User: The target is an HTH arsR-type domain-containing protein.
Target sequence: MRVKLHPHNSVYYQAKKDKKLAAQILLPLIEFEFAFLGCQKPAITQTSENLEQLKILFEICEAHGWVSQKITKLGHKNGYWFKLSNRGFREIYQLAGPMADKRKDEWAKLLCERAEKFYEKDRKTKQKILKLLKEQQKLTTIEICLQLRKLPYTITRHLRNLEKEGKIKKEGKFWIISAGTPANSPS
Starting minibinder sequence: DLSLDEMEDLADNIFDEAQQLAKNTKEAIRIMKAMIEDLSKKGVYSPKTIEFLNYFALGLEDMQ

A model of the two together, with the target as the first chain:
């Protein structure tokens, strides 16, 4: 019986044991599909013709505890994918970052910095949003997230509260200060 | 009680499932909201987790 060595097998074997090598292989693939929008976790995607490559990448990620779901068929597209955990992406980014695209990298950095205090009410965050909108006239939700270093689910909570209070409104993708008269205070 | 990372993974998995059923992102967000409402009625997750899931979906919507 002969043992055959394959070049692919050697790189695969090393990446399963070496987190930094694995991260260096994975980060460009993650960046290719990386979206600026939302809090969606990065995934690795391959066409059906490259399913064996995807399985190899999955095994590398699995060896490091970086996967959050099994390989799954894309619903409306040709191909397959699997998703990374939040911890998995953080480790890959810390080992092999930054991303090459600076706009994608800004978002990636924010995802890695995640605030743990979602339920902490911060009156200062509402004040900061209003200050930004007064200074910059209009901002998208993404722009507010990046400038305040907070994720969309936190920022949207404050934006929706300010909107209910009549202080801001959304026009298309932009948030703007509402033209309004301050409520008279009884004293 | 779920950690923030666990709640984010849960929300992301729900949205992925909604995307498999939807034709586009707006429909996926609507389906996700319906799935969260169903989970709330079943009582599988704490009120804190359901509140997080709702704001996650609204965040996706606000990014549109």
């Amino acid at each position: 019986m002969r043992v055959k060595l394959h070049p692919h097998n050697s790189v695969y074997y090393q990446a399963k044991k070496d987190k930094k090598l694995a991260a260096q292989i994975l980060l460009p693939l993650i960046e290719f599909e990386f979206a600026f929008l939302g809090c969606q976790k990065p995934a690795i995607t391959q066409t059906s013709e490259n399913l064996e490559q995807l399985k190899i990448l999955f095994e590398i990620c699995e060896a490091h505890g970086w996967v959050s779901q099994k390989i799954t068929k894309l619903g409306h597209k040709n191909g397959y994918w699997f998703k990374l955990s939040n911890r998995g992406f953080r480790e890959i980014y810390q080992l092999a970052g930054p991303m090459a695209d600076k706009r994608k990298d800004e978002w990636a950095k924010l995802l890695c910095e995640r605030a743990e205090k979602f339920y902490e009410k911060d009156r200062k965050t509402k004040q900061k949003i209003l200050k930004l909108l007064k200074e910059q006239q209009k901002l998208t939700t993404i722009e507010i997230c990046l400038q305040l270093r907070k994720l969309p689910y936190t920022i949207t909570r404050h934006l929706r509260n300010l909107e209910k209070e009549g202080k801001i409104k959304k026009e298309g993708k932009f948030w703007i200060i509402s033209a309004g008269t301050p409520a008279n205070s009884p004293s | 009680d779920l950690s923030l990372d666990e709640m984010e993974d849960l929300a992301d998995n729900i949205f992925d499932e909604a995307q498999q059923l939807a034709k586009n992102t707006k429909e996926a967000i609507r389906i996700m909201k319906a799935m969260i409402e169903d989970l709330s009625k079943k009582g599988v997750y704490s009120p804190k987790t359901i509140e997080f899931l709702n704001y996650f979906a609204l965040g996706l919507e606000d990014m549109q």

Model: The structures and binding effects described here may be plausible, but all are computed and none is measured.

User: The first candidate changes E to R at position 8, in the binder's first helix. E8 hydrogen-bonds to the target's N86 and Y153 and rests against the Y153 ring. What happens?

Model: Predicted binding is sharply reduced, and the binder has no reliable placement on the target. Arginine is longer, carries the opposite charge and donates hydrogen bonds where glutamate accepts them, so it probably cannot serve the same partners.

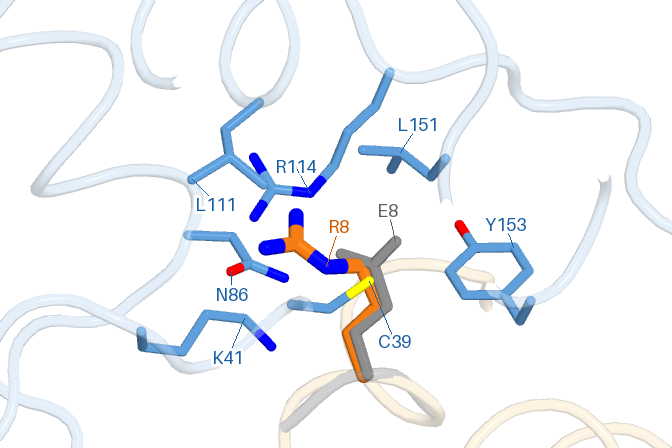
E to R at position 8, overlaid on the earlier pose, with the old side chain gray, the new one orange and target residues including K41, N86 and Y153 blue. Dashes in these pictures mark polar contacts in a single prediction; the description keeps to bonds found in a majority of the models.

User: What about Q to L at position 20, in the same helix? Q20 only grazes the target's K73, G75, H76 and W81.

Model: Predicted binding is essentially unchanged, so Q20 stays. Leucine just brushes G75, and probably has too little surface to bury at this edge of the interface.

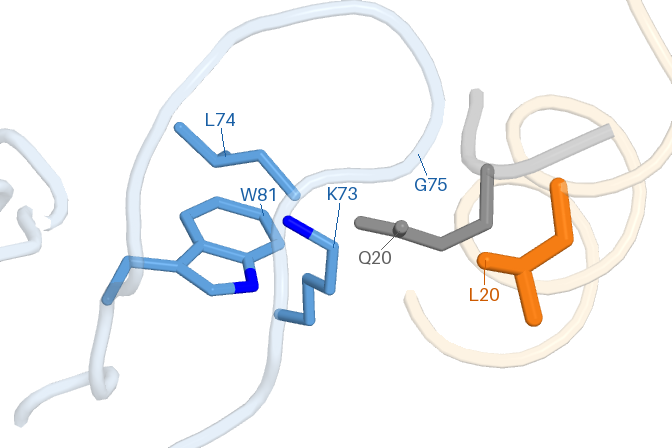
Q to L at position 20, with target K73, L74, G75 and W81.

User: In the binder's third helix, F56 lies against the target's C39. How does F to M at position 56 fare?

Model: It underperforms badly in silico, with no dependable binding arrangement. Methionine is also hydrophobic, but its flexible chain may not replace the support a rigid ring gives to the contact or to the binder's own fold.

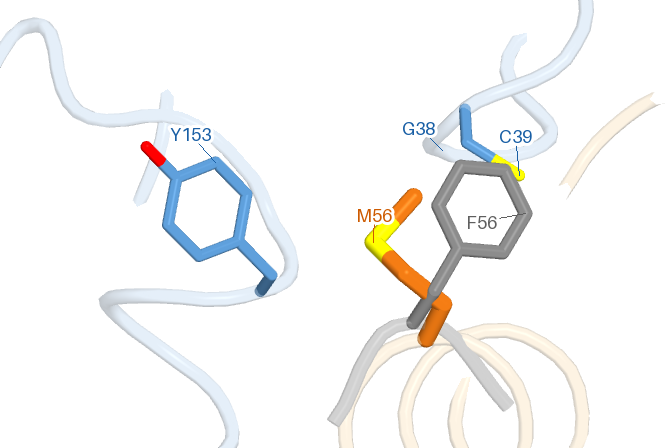
F to M at position 56, with target G38, C39 and Y153.

User: Its neighbor Y55 rests on the target's F118 and R157. What does Y to L at position 55 do?

Model: The candidate ranks about level with the starting design and is not kept. Leucine reaches the same two residues, although binder K48 loses a backbone hydrogen bond to target Y119. Nonpolar bulk seems sufficient here, without the ring or hydroxyl.

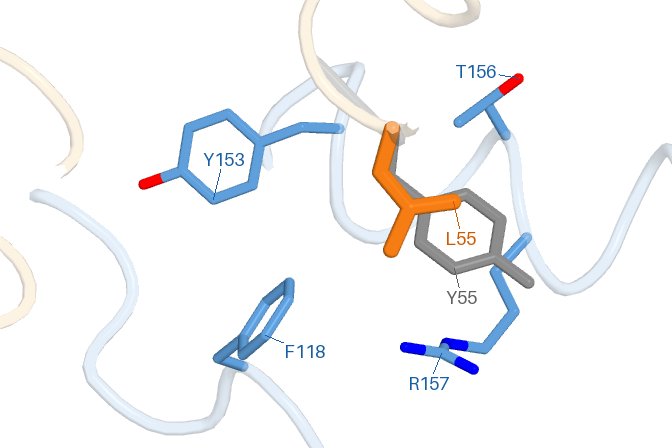
Y to L at position 55, with target F118, Y153 and R157.

User: Next is D to Y at position 62, near the end of the third helix. D62 touches the target's T141 and T156, hydrogen-bonds to T156 and forms a salt bridge with R160. Its backbone also hydrogen-bonds to T141 and K170.

Model: Predicted affinity decreases steeply, and the complex no longer has a trustworthy pose. Tyrosine removes the charge that pairs with R160 and adds bulk, which likely upsets this closely fitted polar network.

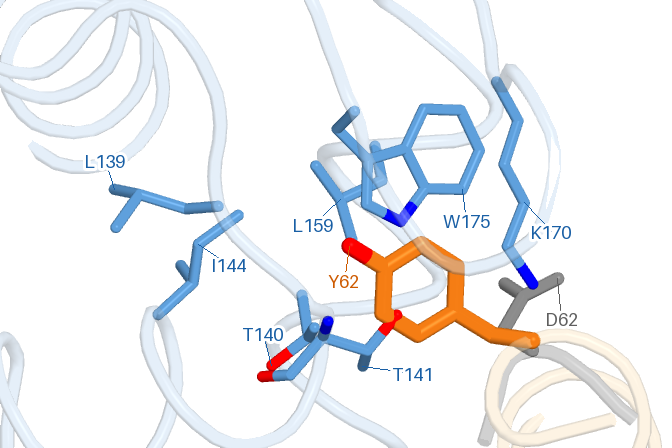
D to Y at position 62, overlaid on the earlier pose, with target T141, K170 and W175.

User: Back in the first helix, D5 forms a salt bridge with the target's R90. What follows from D to S at position 5?

Model: The candidate performs much the same in silico, so the starting design remains the best design so far. S5 has no lasting target contact. Elsewhere, binder M63 picks up target F36, and binder K48 loses its backbone bond to Y119. The R90 bridge appears dispensable, perhaps because water competes for it.

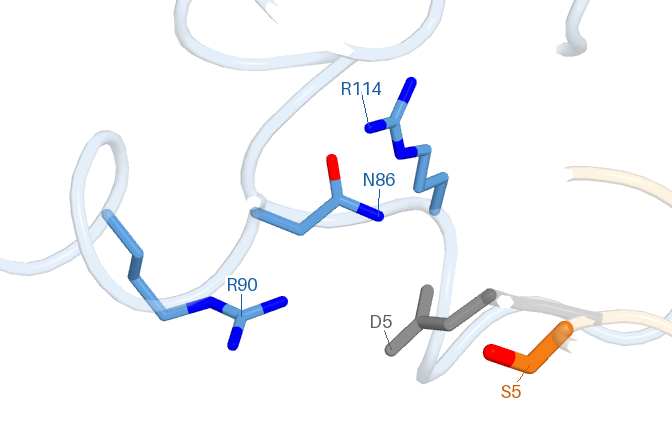
D to S at position 5, with target N86, R90 and R114.

User: And D to S at position 16? This first-helix aspartate sits against the target's W81 and makes a salt bridge with K83.

Model: This replacement is predicted to boost binding and is carried forward. S16 still touches W81 and now hydrogen-bonds to K83, while binder D5 gains a salt bridge with target R114. A small neutral side chain may sit more comfortably beside the tryptophan ring, especially as binder D12 already offers K83 a negative charge.

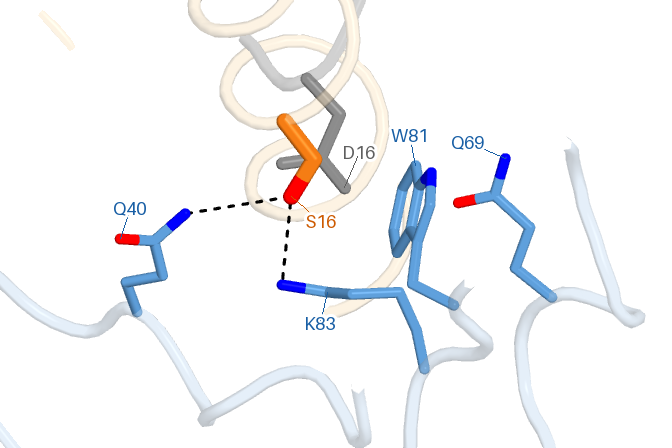
D to S at position 16, with target Q40, Q69, W81 and K83.

User: With S16 in place, a candidate changes E to D at position 61 in the third helix. E61 forms a salt bridge with the target's R160.

Model: Predicted affinity hardly moves, and E61 is retained. The shorter aspartate loses the bridge and makes only a glancing contact with target K170. That bridge may be secondary because binder D62 also pairs with R160.

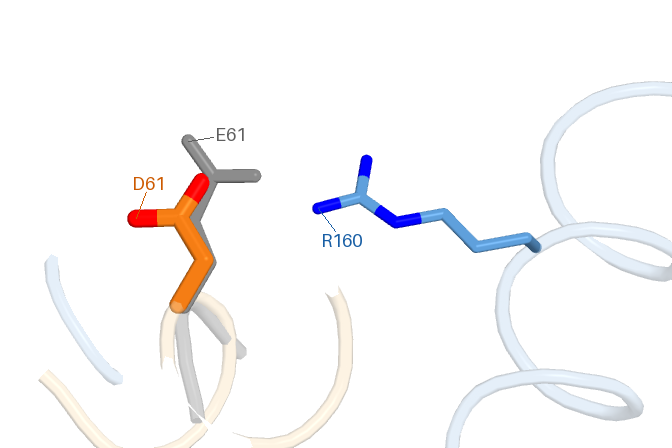
E to D at position 61, with target R160.

User: What about F to K at position 52, where the third helix sets a phenyl ring against the target's F118 and Y153?

Model: It ranks far lower than the best design so far, and its position on the target becomes uncertain. A flexible, charged lysine probably cannot reproduce the ring's fit against these two aromatic residues.

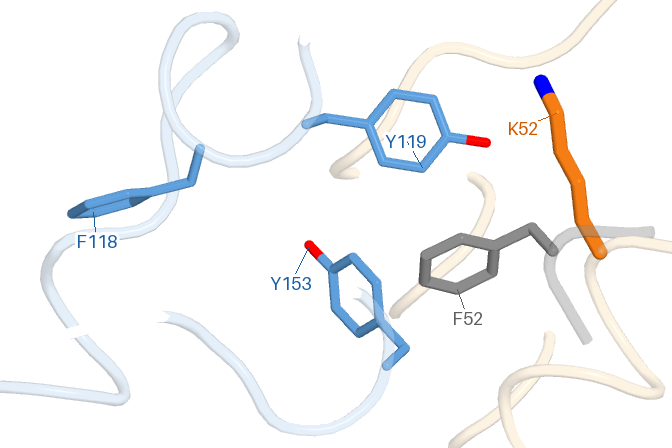
F to K at position 52, with target F118, Y119 and Y153.

User: How about D to W at position 62? The aspartate still bonds to the target's T156 and R160 through its side chain, and to T141 and K170 through its backbone.

Model: Predicted binding is greatly reduced, with no well-defined complex. Like tyrosine, tryptophan brings a large uncharged ring to a site that seems to need a compact acid.

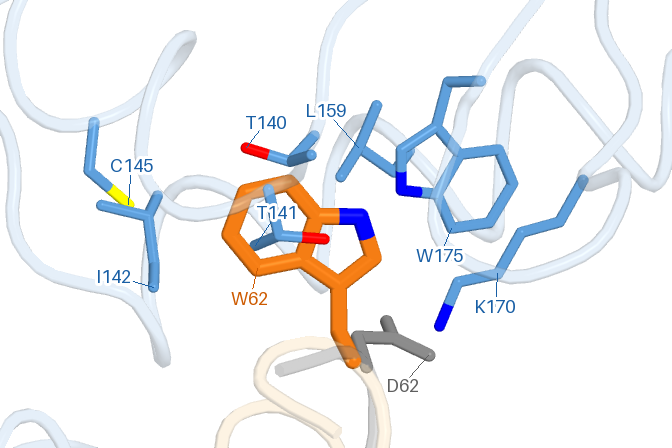
D to W at position 62, overlaid on the earlier pose, with target T141, K170 and W175.

User: In the best design so far, E51 of the third helix leans on the target's Y119 and hydrogen-bonds to it. What does E to S at position 51 give?

Model: The replacement is predicted to diminish binding severely, leaving no credible pose. Serine is probably too short to reach Y119, and it also favors a helix less than glutamate does. Either could contribute.

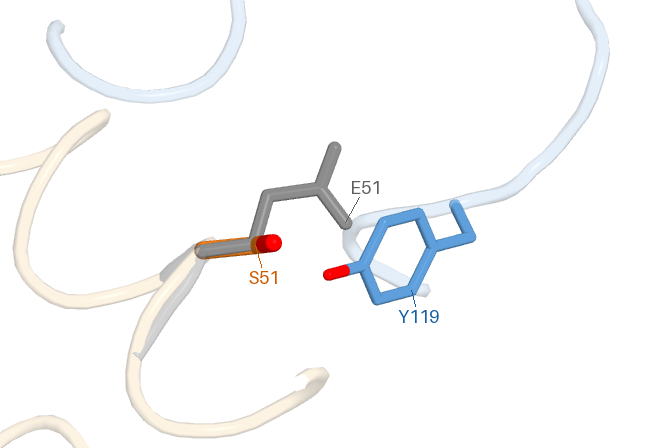
E to S at position 51, overlaid on the earlier pose, with target Y119.

User: Another candidate changes D to L at position 62, the residue linked to the target's T141, T156, R160 and K170. How does it compare?

Model: It falls far below the best design so far in silico, again without a reliable pose. Leucine is much closer to aspartate in shape than the aromatic residues are, so bulk alone is an unlikely explanation. All three replacements lack the carboxylate that engages T156 and R160.

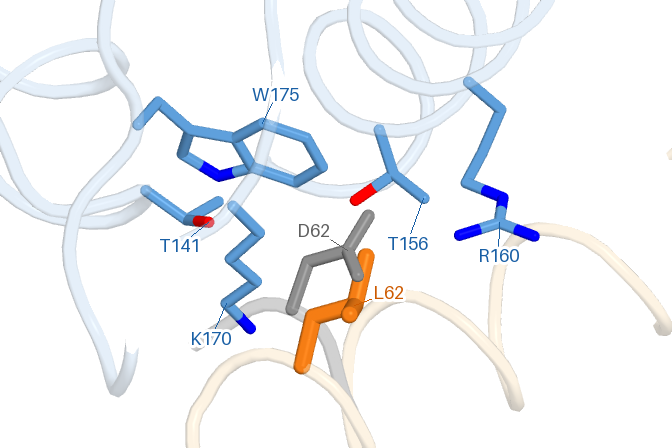
D to L at position 62, with target T141, T156, R160 and K170.

User: And F to I at position 52, replacing the ring that meets the target's F118 and Y153?

Model: Predicted affinity decreases markedly, and no convincing bound arrangement emerges. Being hydrophobic is apparently not enough, since branched isoleucine lacks the reach and flat face of phenylalanine.

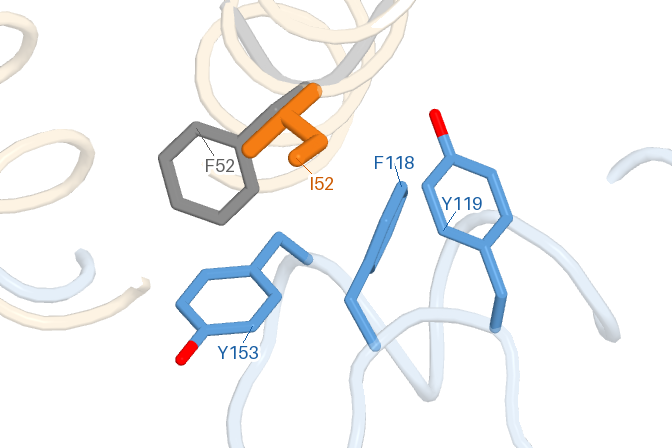
F to I at position 52, overlaid on the earlier pose, with target F118, Y119 and Y153.

User: G59, in the third helix, makes only faint contact with the target's P152 and T156. What happens with G to S at position 59?

Model: The candidate outperforms the best design so far in silico and takes its place, keeping S16. S59 nestles against P152, Y153 and T156. In the first helix, E8 now presses on target N86, D12 presses on K83 and N13 hydrogen-bonds to the S68 backbone, while D5 loses its bridge to R114. Serine likely fills a small gap left by glycine and may also stiffen the helix.

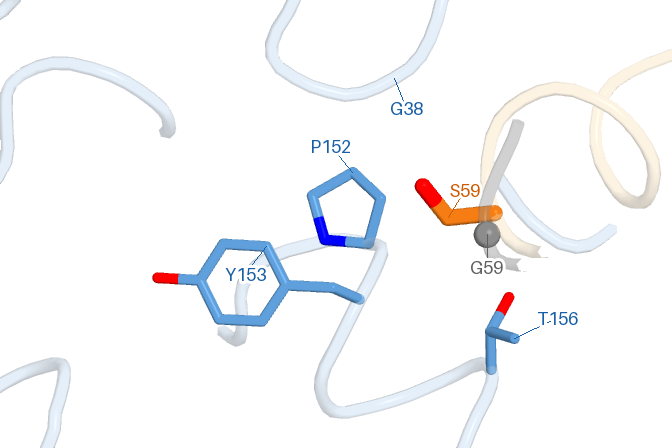
G to S at position 59, with target G38, P152, Y153 and T156.

User: Building on S16 and S59, what about M to F at position 63? At the end of the third helix, M63 sits among the target's F36, L37, G38, W107, T141, I142 and P152.

Model: Predicted binding is improved, and F63 joins the best design so far. It touches the same residues, while binder F15 and second-helix T25 both gain contact with target L37. The larger, more rigid ring probably fills this mostly hydrophobic pocket better.

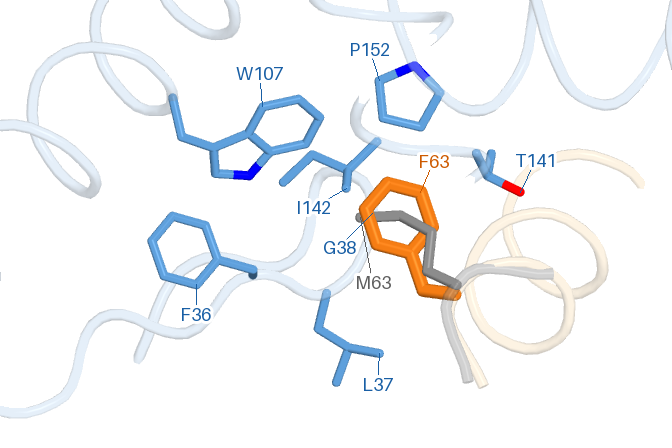
M to F at position 63, with target F36, L37, W107, I142 and P152.

User: L58, also in the third helix, lies along the target's R160. How does L to F at position 58 do?

Model: It ranks much lower, so L58 stays. The ring only skims T156 and R160, and the first helix's contacts shift. Binder S16 gains a hydrogen bond to target Q69, Q19 meets W81 and Q20 meets T72, but D9 leaves S68, and D12 loses both Q40 and its bond to the K41 backbone. The bulkier residue may change how the whole binder sits.

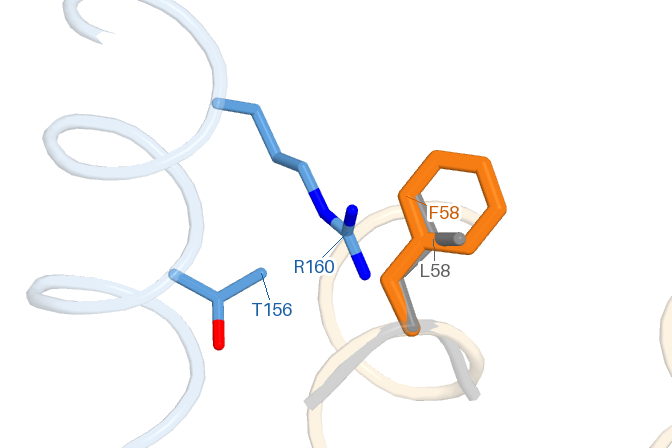
L to F at position 58, with target T156 and R160.

User: What about F to W at position 52? In the best design so far, F52 rests on the target's Y153.

Model: This is predicted to diminish binding substantially, and F52 is kept. Tryptophan touches both F118 and Y153, and binder Q19 gains a hydrogen bond to target Q40, while S16 loses its bond to K83. These contacts do not readily explain so large a drop. Together with lysine and isoleucine, the result suggests that the site needs phenylalanine's particular size and shape.

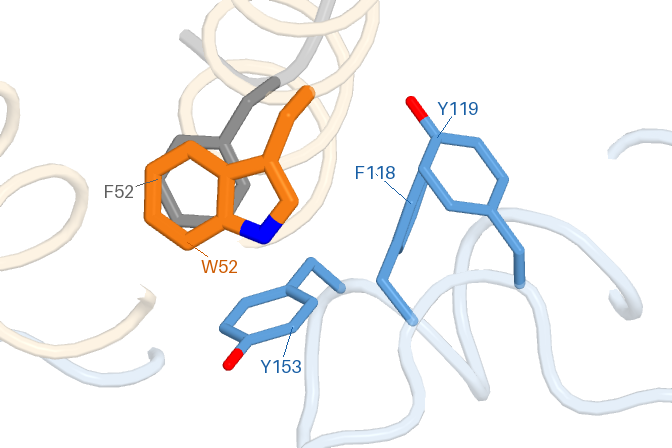
F to W at position 52, with target F118, Y119 and Y153.

User: Which design is best overall, and what does this target want from a binder?

Model: The best design combines D to S at position 16, G to S at position 59 and M to F at position 63. It ranks far higher than the starting design, and its interface is predicted with confidence.

Final sequence: DLSLDEMEDLADNIFSEAQQLAKNTKEAIRIMKAMIEDLSKKGVYSPKTIEFLNYFALSLEDFQ

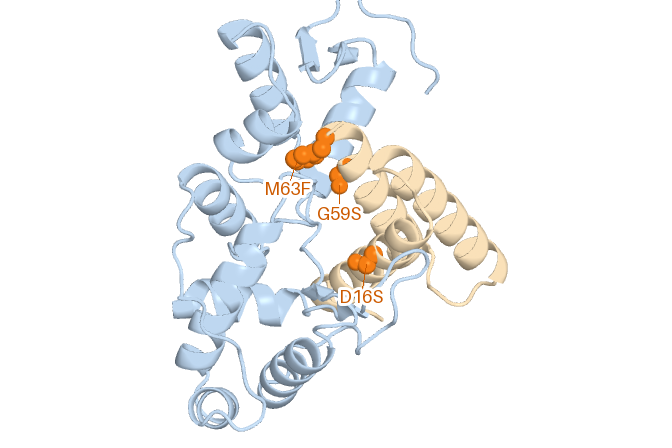
The final complex, with the target pale blue, the binder pale orange and the side chains that differ from the start as orange spheres.

The predictions favor an interface carried by the binder's first and third helices. In the first, they favor an acid at position 8 for the target's N86, Y153 and K41, and a small neutral polar residue at 16 beside W81 and K83. In the third, they favor phenylalanine at 52 against Y153, at 56 against C39 and at 63 in the pocket around F36, W107 and I142. They also prefer serine to glycine at 59, leucine at 58 along R160, and aspartate at 62 for T156 and R160. Glutamate is preferred to serine at 51, although it has no steady target contact in the final model.

Binder positions 5, 20, 55 and 61 each tolerate the replacement tried, without predicted gain. The predictions argue against reversing the charge at 8, putting aromatic or nonpolar residues at 62, enlarging 58, shortening 51, or trading the phenyl rings at 52 and 56 even for other hydrophobic side chains.